An antibody Fv against an AlpA family phage regulatory protein

The target is an AlpA family phage regulatory protein from Alphaproteobacteria: MPQRNNGEAPMRKLKRFNDLKADKVVGNWPQLKRLVEKHNFPPGRMLGDNTRVWFEDEVDEWLESRPLAVKRAQASGGAGGEA

The starting Fv, numbered sequentially along each chain: VH: QVQLVQSGAEVKKPGSSVKVSCKASGGSITKDSIGWVRQAPGQGLEWVGSVIPILGSANYARKFQGRVTITADKSSNIAYMELTSLRFEDTAVYYCARSELDLNDSDFSLELHHMDVWGQGTTVTVSS VL: QSALTQPPSASGSPGQSVTISCTGTYNDVDLLNSISWYQQHAGKVPKLMIFEVSKRPSGVPDRFSGSKSGNTASLTVSGLQAEDEADYYCSSISSNTLDYVFGGGTKLTVL

Backbone model:
């Protein structure tokens, strides 16, 4: 991220879980937990009692770090994949 | 749902350049892939190249390397294709198309999908 | 020269079934694991009919089906109707280069 010359950091955009889900970054809380524990996903921070938030720039940096691959058809076809 | 609208038809001389725009609405393309596919008159579909805006990277078919630049402006949600040193055989309809880019549930790689949303096409005619 | 080869034409009568093939020309075994099929009527934009070998998008009738065996993917159109007359393209993504690839297309004629 480029640094601004006026001595103040840009306002950082925050995401909540439902924003991450809408962006297709995560599908559910157990998957998010695995991402944080095993794949260096940003852990977020608590805002108040029960609201966890993530900085958009940190989520985007994490996405940039992912290997690229091709979506392929599942070899065994029927095991919970389609439908 | 994402919709793609392209800039209007262009008539160009050989040796000139063309820049076609592809504006997305109904969703952000920042985390998608935007590809460009052309179709010369009476011919099949030919991939030109693609850009993944969040990665800031583009991938070009070998045939077009050195003549094509594909970019995206994340703030305006517009992708562009610029083709230089135009030849008569570059006469074609140029489509932009969106592919989703999703995380794999197991290894969390970013997985590139098929093209599921297409623009209306932009006719580029190279004529003297 | 495409890495995916299709016959240039196919035909059938109304109510019959027609199968359009798409054969890989290199030993890229993963190429056929990401096959999609597109329908294009004259003067229209391509429409996705099949993705991931055999999956149909919402709104595509089940008389369109996809499969693969060995180094060949197939699109089968059963119960042919006049509106099925169109060009059909197979497409995939190379795992090595991440290039999109299109077959040369097959013109399906309904007799």

All structures and changes in binding described here come from prediction, not experiment.

The first variant, heavy K31L/S109I, comes out ahead in the prediction and is carried forward. Heavy Lys31 forms a salt bridge with target Asp60 but also lies near the like charge of target Lys15. Leucine removes that conflict and only grazes the target, while heavy framework Lys74 takes over the bridge. In CDR-H3, Ile109 offers target Pro67 more nonpolar surface than serine does. Either edit could supply the gain.

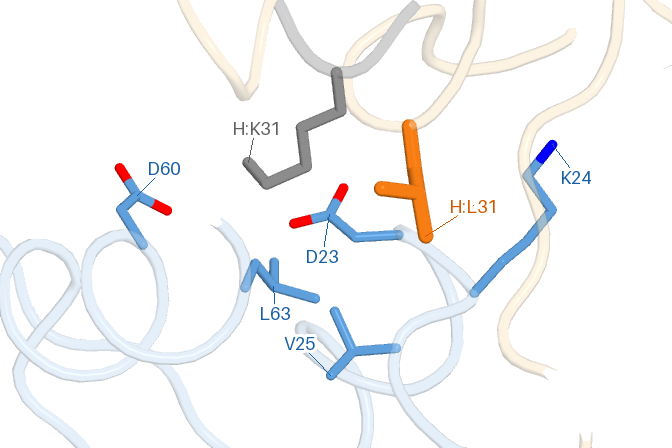
Heavy K31L near target Asp23, Lys24, Asp60 and Leu63, with the old side chain gray, the new one orange and the target's residues blue. Each close-up shows one of several predicted models, with close polar atoms joined by dashes; the text goes by what most predictions agree on, which may be fewer bonds.

With heavy G56D and light D30G, predicted binding is weaker, and neither edit is kept. Heavy position 56 makes no lasting contact in either form. Light Asp30, however, gives up its salt bridge to target Arg72, and neighboring light Asn33 loses its hold on target Arg72 and Ala73. This loosening is the likelier cause.

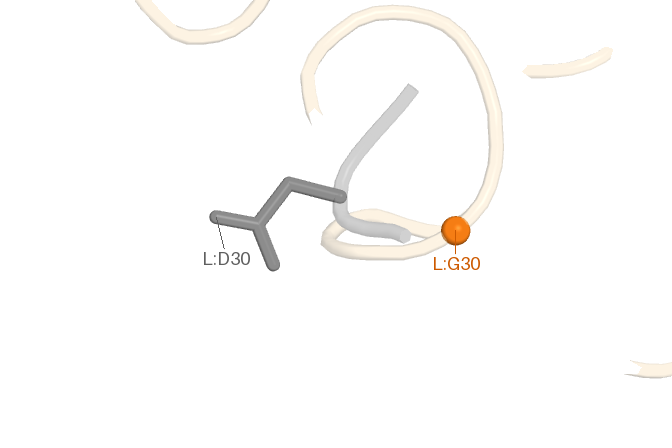
Light D30G, with the old binder laid onto the new pose and no target residue close enough to be drawn.

Heavy F108G improves predicted binding and joins the design. The phenylalanine rests against target Gln31, Arg34, Leu35 and His39, whereas glycine makes only glancing contact. With the ring gone, heavy Asp105 reaches target Leu35, and both it and heavy Ser106 make backbone hydrogen bonds to target His39. The ring probably keeps CDR-H3 from settling against this helix.

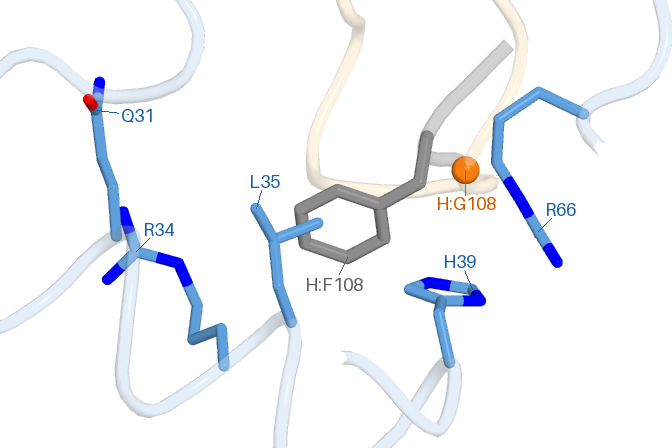
Heavy F108G beside target Gln31, Arg34, Leu35, His39 and Arg66.

Light N33G leaves predicted binding unchanged, so the asparagine stays. Glycine loses the contact with target Arg72 but preserves the backbone hydrogen bond to target Ala73. The main chain appears to be what counts at this position.

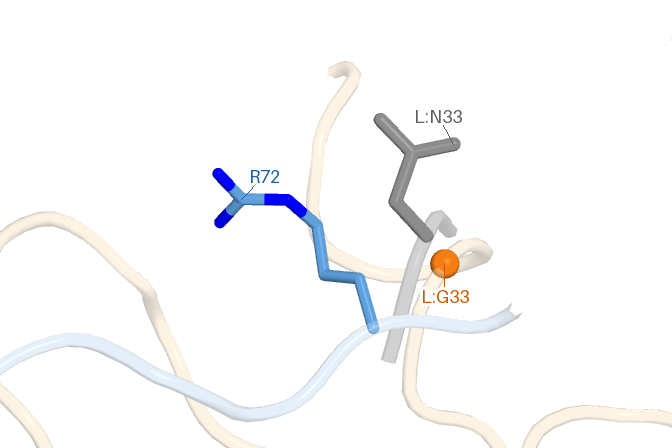
Light N33G next to target Arg72.

For heavy L112Y with light N33K, the predicted effect is negative, and the pair is dropped. Heavy Tyr112 retains the backbone hydrogen bonds to target Ala69 and Lys71, and light Lys33 retains the contacts with target Arg72 and Ala73. A lysine beside an arginine may be repelled, but the contacts themselves do not explain the decline.

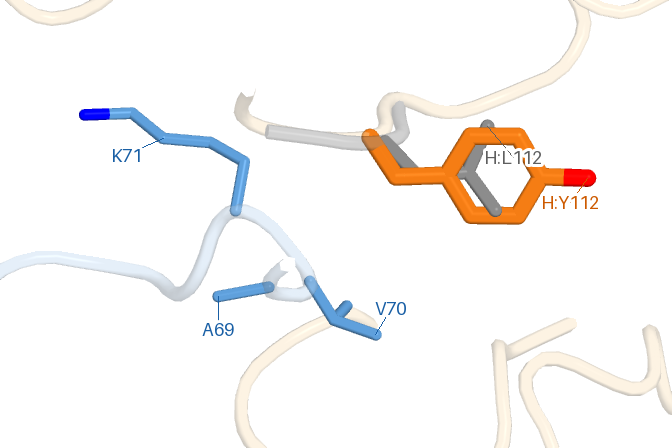
Heavy L112Y along target Ala69, Val70 and Lys71.

Predicted binding is stronger with heavy I52K/E111R, which becomes the best design so far. In CDR-H2, Ile52 only brushes target Leu68, and its replacement has no persistent contact. Heavy Arg111 still lies against target Lys71 but cannot keep the glutamate's salt bridge; light Glu52 forms one instead. Heavy Thr30 and Leu103 also gain contact with target Asp23 and Val25, respectively. The new partner for the lysine may make the charge reversal affordable, though neither edit can be credited alone.

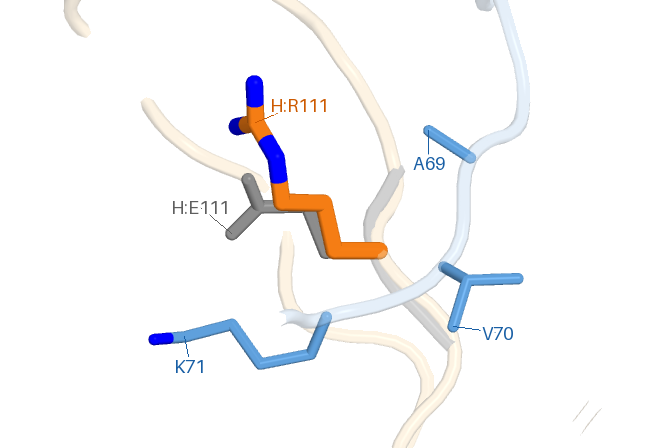
Heavy E111R beside target Ala69, Val70 and Lys71.

The predicted effect of light V53I is neutral, and valine is retained. Both branched side chains touch target Ala73 from CDR-L2, and the extra methyl group finds no new partner.

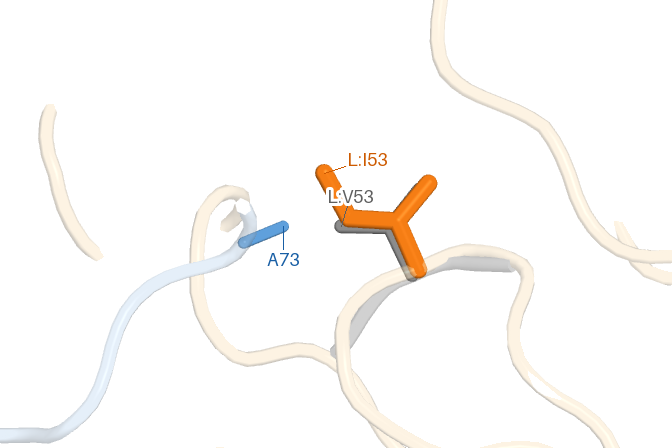
Light V53I next to target Ala73.

Heavy L31S comes out behind in the prediction and is set aside. Leucine lightly touches target Asp23, Lys24, Val25 and Leu63, while serine makes a hydrogen bond to the backbone of Asp23. Although new contacts appear elsewhere, heavy Ser28 and Thr30 lose target Asp23, and heavy Ile54 loses target Asp60. Leucine may therefore matter mainly for how it seats the surrounding loops.

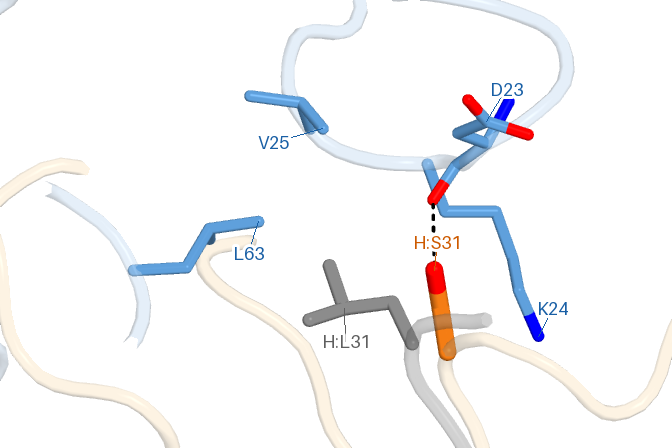
Heavy L31S among target Asp23, Lys24, Val25 and Leu63.

Heavy I109T/H113R reduces predicted binding and is not adopted. Heavy Thr109 still meets target Pro67, with a more polar side chain. Heavy Arg113 stays against target Lys71 and adds a salt bridge to target Glu82. Heavy Asp102 now pairs with Lys71, but the bridges from light Glu52 to that lysine and from light Asp30 to target Arg72 disappear. Another positive charge here plausibly unsettles the light chain's ion pairs.

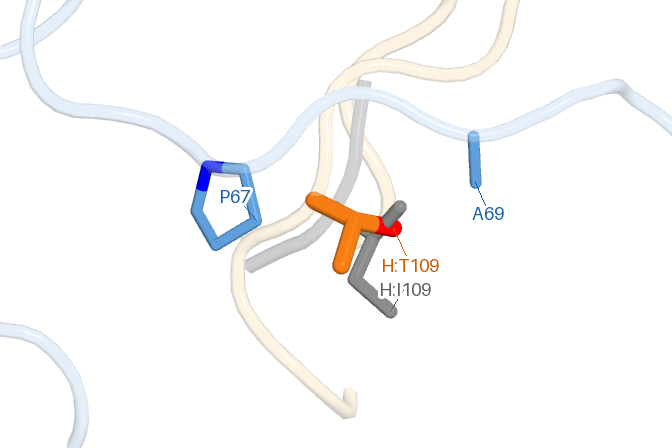
Heavy I109T beside target Pro67 and Ala69.

With heavy S106T/G108V, predicted binding is about the same, and the design stays as it is. Heavy Thr106 keeps the backbone hydrogen bond to target His39, and heavy Val108 nestles against target His39 and Trp62. In exchange, heavy Leu103 loses target Val25 and Leu35, and heavy Asp105 also loses Leu35. A modest side chain seems to fit at heavy 108, but at its neighbors' expense.

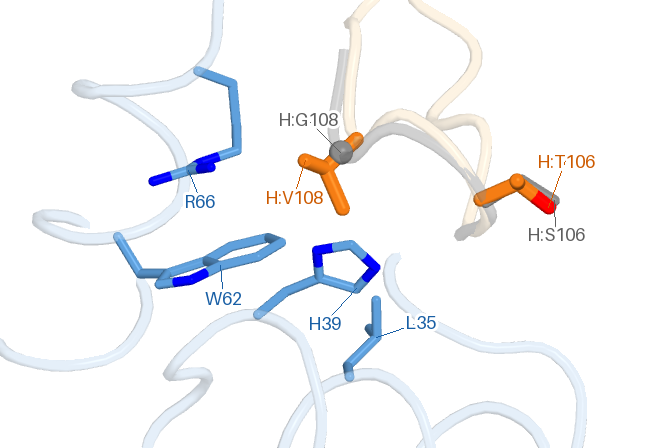
Heavy S106T/G108V near target Leu35, His39, Trp62 and Arg66.

The predicted effect of heavy L31Y/D105Y is negative, so both edits are discarded. Heavy Tyr31 makes hydrogen bonds to target Lys15 and Asp23, far more direct engagement than leucine offers. Yet heavy Ser28 and Thr30 again lose Asp23, and heavy Lys74 loses its bridge to target Asp60. Heavy Tyr105 keeps contact with target Gln31 and Leu35 and reaches Ala83, but forfeits the aspartate's salt bridge to target Arg34. Either site could account for the result.

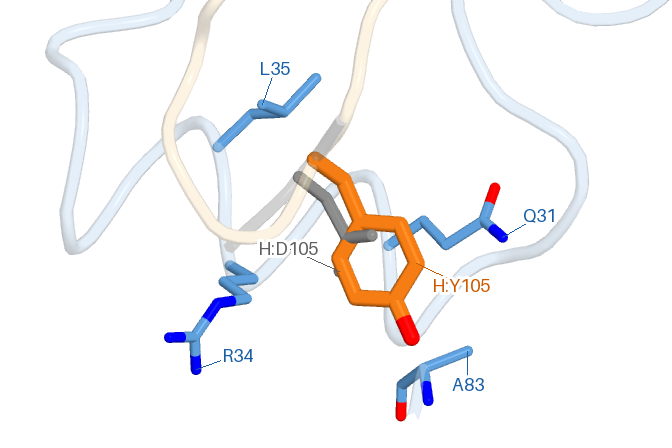
Heavy D105Y near target Gln31, Arg34, Leu35 and Ala83.

Heavy D105M with light S34L falls far behind in the prediction and is rejected. Methionine adds contact with target Val26 but, like tyrosine, cannot pair with target Arg34. In CDR-L1, Ser34 makes a hydrogen bond to the backbone of target Lys71, which leucine trades for nonpolar contact with Val70 and Lys71. Light Asp30 and Asn33 also lose contact with target Arg72, and Asn33 its bond to target Ala73. The added hydrophobic surface seems a poor substitute for these polar interactions.

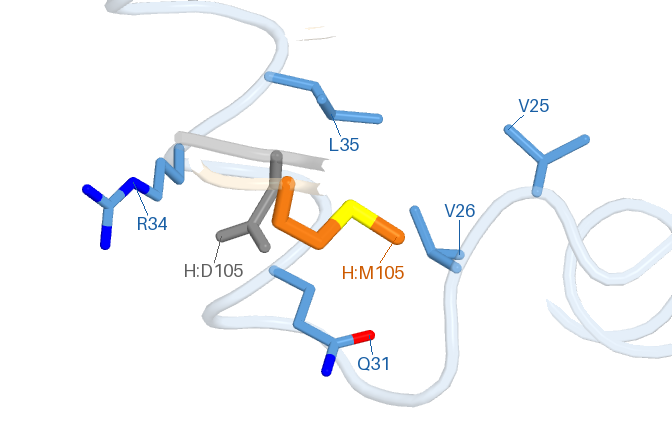
Heavy D105M among target Val25, Val26, Gln31, Arg34 and Leu35.

For heavy L112Y with light S95H, predicted binding is much weaker, and neither edit is taken up. Light position 95 only skims target Val70 and Arg72 as either residue. This time heavy Tyr112 lies against target Leu68, and the backbone hydrogen bonds to target Ala69 and Lys71 are gone. Several CDR-H1 contacts vanish too. Broken strand pairing is a plausible cause, but tyrosine preserved that pairing earlier, so it cannot be blamed alone.

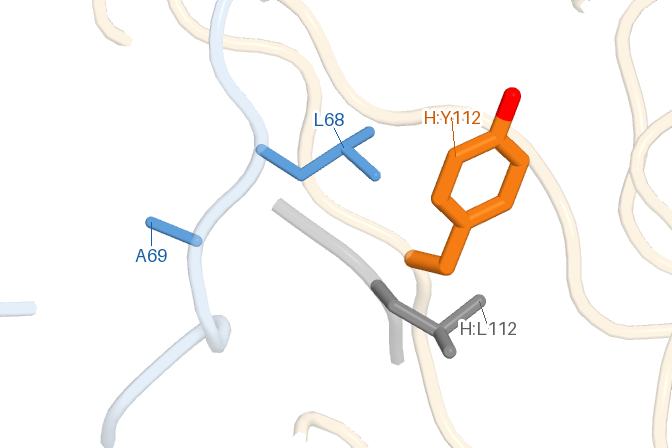
Heavy L112Y beside target Leu68 and Ala69.

Heavy L110F with light S34Y greatly reduces predicted binding and is also dropped. Heavy Phe110 keeps the backbone hydrogen bonds to target Pro67 and Ala69 and extends the side-chain contact to Leu63. Light Tyr34 spreads over target Val70, Lys71 and Arg72 but loses the serine's hydrogen bond, while distant heavy-chain contacts with target Asp23 and Asp60 lapse. Both variants that enlarge light Ser34 fare very poorly, suggesting little room there, though each carries a second edit.

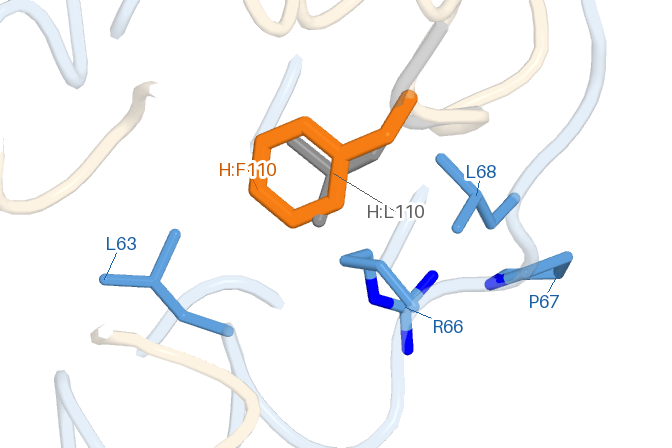
Heavy L110F among target Leu63, Arg66, Pro67 and Leu68.

Heavy L55Y/E100K comes out level in the prediction and is not carried forward. Heavy Tyr55 keeps the contact with target Glu64 and adds Leu68, whereas heavy Lys100 abandons the glutamate's salt bridge to target Lys24. At target Arg72, a hydrogen bond from light Ser34 appears as the bridge from light Asp30 disappears. The gains and losses may cancel, or each may be small.

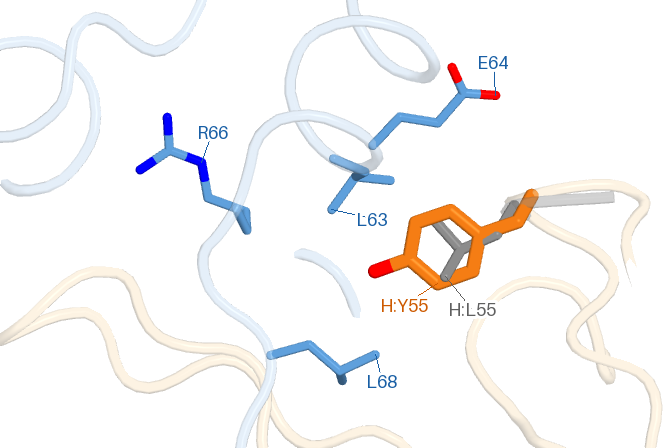
Heavy L55Y near target Leu63, Glu64, Arg66 and Leu68.

The best design overall carries heavy K31L/I52K/F108G/S109I/E111R and the original light chain. Its modelled interface is confident, and its predicted binding is far stronger than that of the starting Fv.

The final sequence: VH: QVQLVQSGAEVKKPGSSVKVSCKASGGSITLDSIGWVRQAPGQGLEWVGSVKPILGSANYARKFQGRVTITADKSSNIAYMELTSLRFEDTAVYYCARSELDLNDSDGILRLHHMDVWGQGTTVTVSS VL: QSALTQPPSASGSPGQSVTISCTGTYNDVDLLNSISWYQQHAGKVPKLMIFEVSKRPSGVPDRFSGSKSGNTASLTVSGLQAEDEADYYCSSISSNTLDYVFGGGTKLTVL

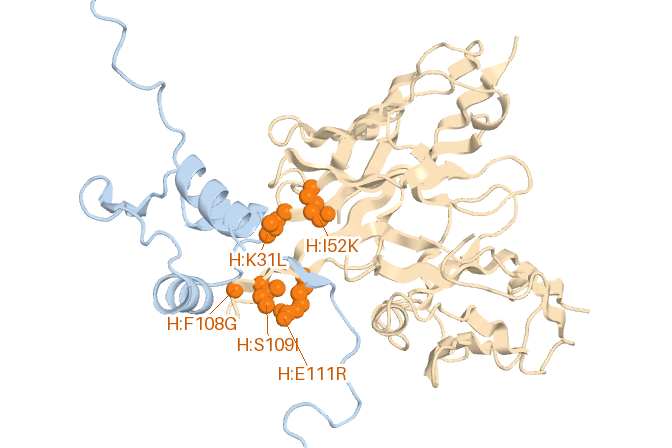
The whole final complex, with the target pale blue, the binder pale orange and the side chains that differ from the start as orange spheres.

The predictions favor a binder that follows the target's extended stretch from Pro67 to Ala73 with backbone hydrogen bonds, supplied by heavy Leu110 and Leu112 and light Asn33. Aliphatic side chains suit this stretch: heavy Ile109 at target Pro67, heavy Leu110 and light Leu98 at Leu68, and light Ile93 at Val70. Its basic end is best met by the acidic light Glu52 and Asp30, facing target Lys71 and Arg72, and by a small hydrogen-bonding residue at light 34.

Against the target's helices, the predictions favor a small residue at heavy 108, nonpolar Leu103 against target Val25, Leu35 and Trp62, and acidic heavy Asp105 opposite target Arg34. Leucine at heavy 31 goes with intact neighboring contacts to target Asp23 and Asp60. The clearest things to avoid are phenylalanine at heavy 108 and serine at heavy 31, each tested alone. Paired edits also caution against bulk at light 34, tyrosine at heavy 112 and removal of the acid at heavy 105 or light 30. Added contact is not enough by itself, since it often comes at the cost of the hydrogen bonds and ion pairs around it.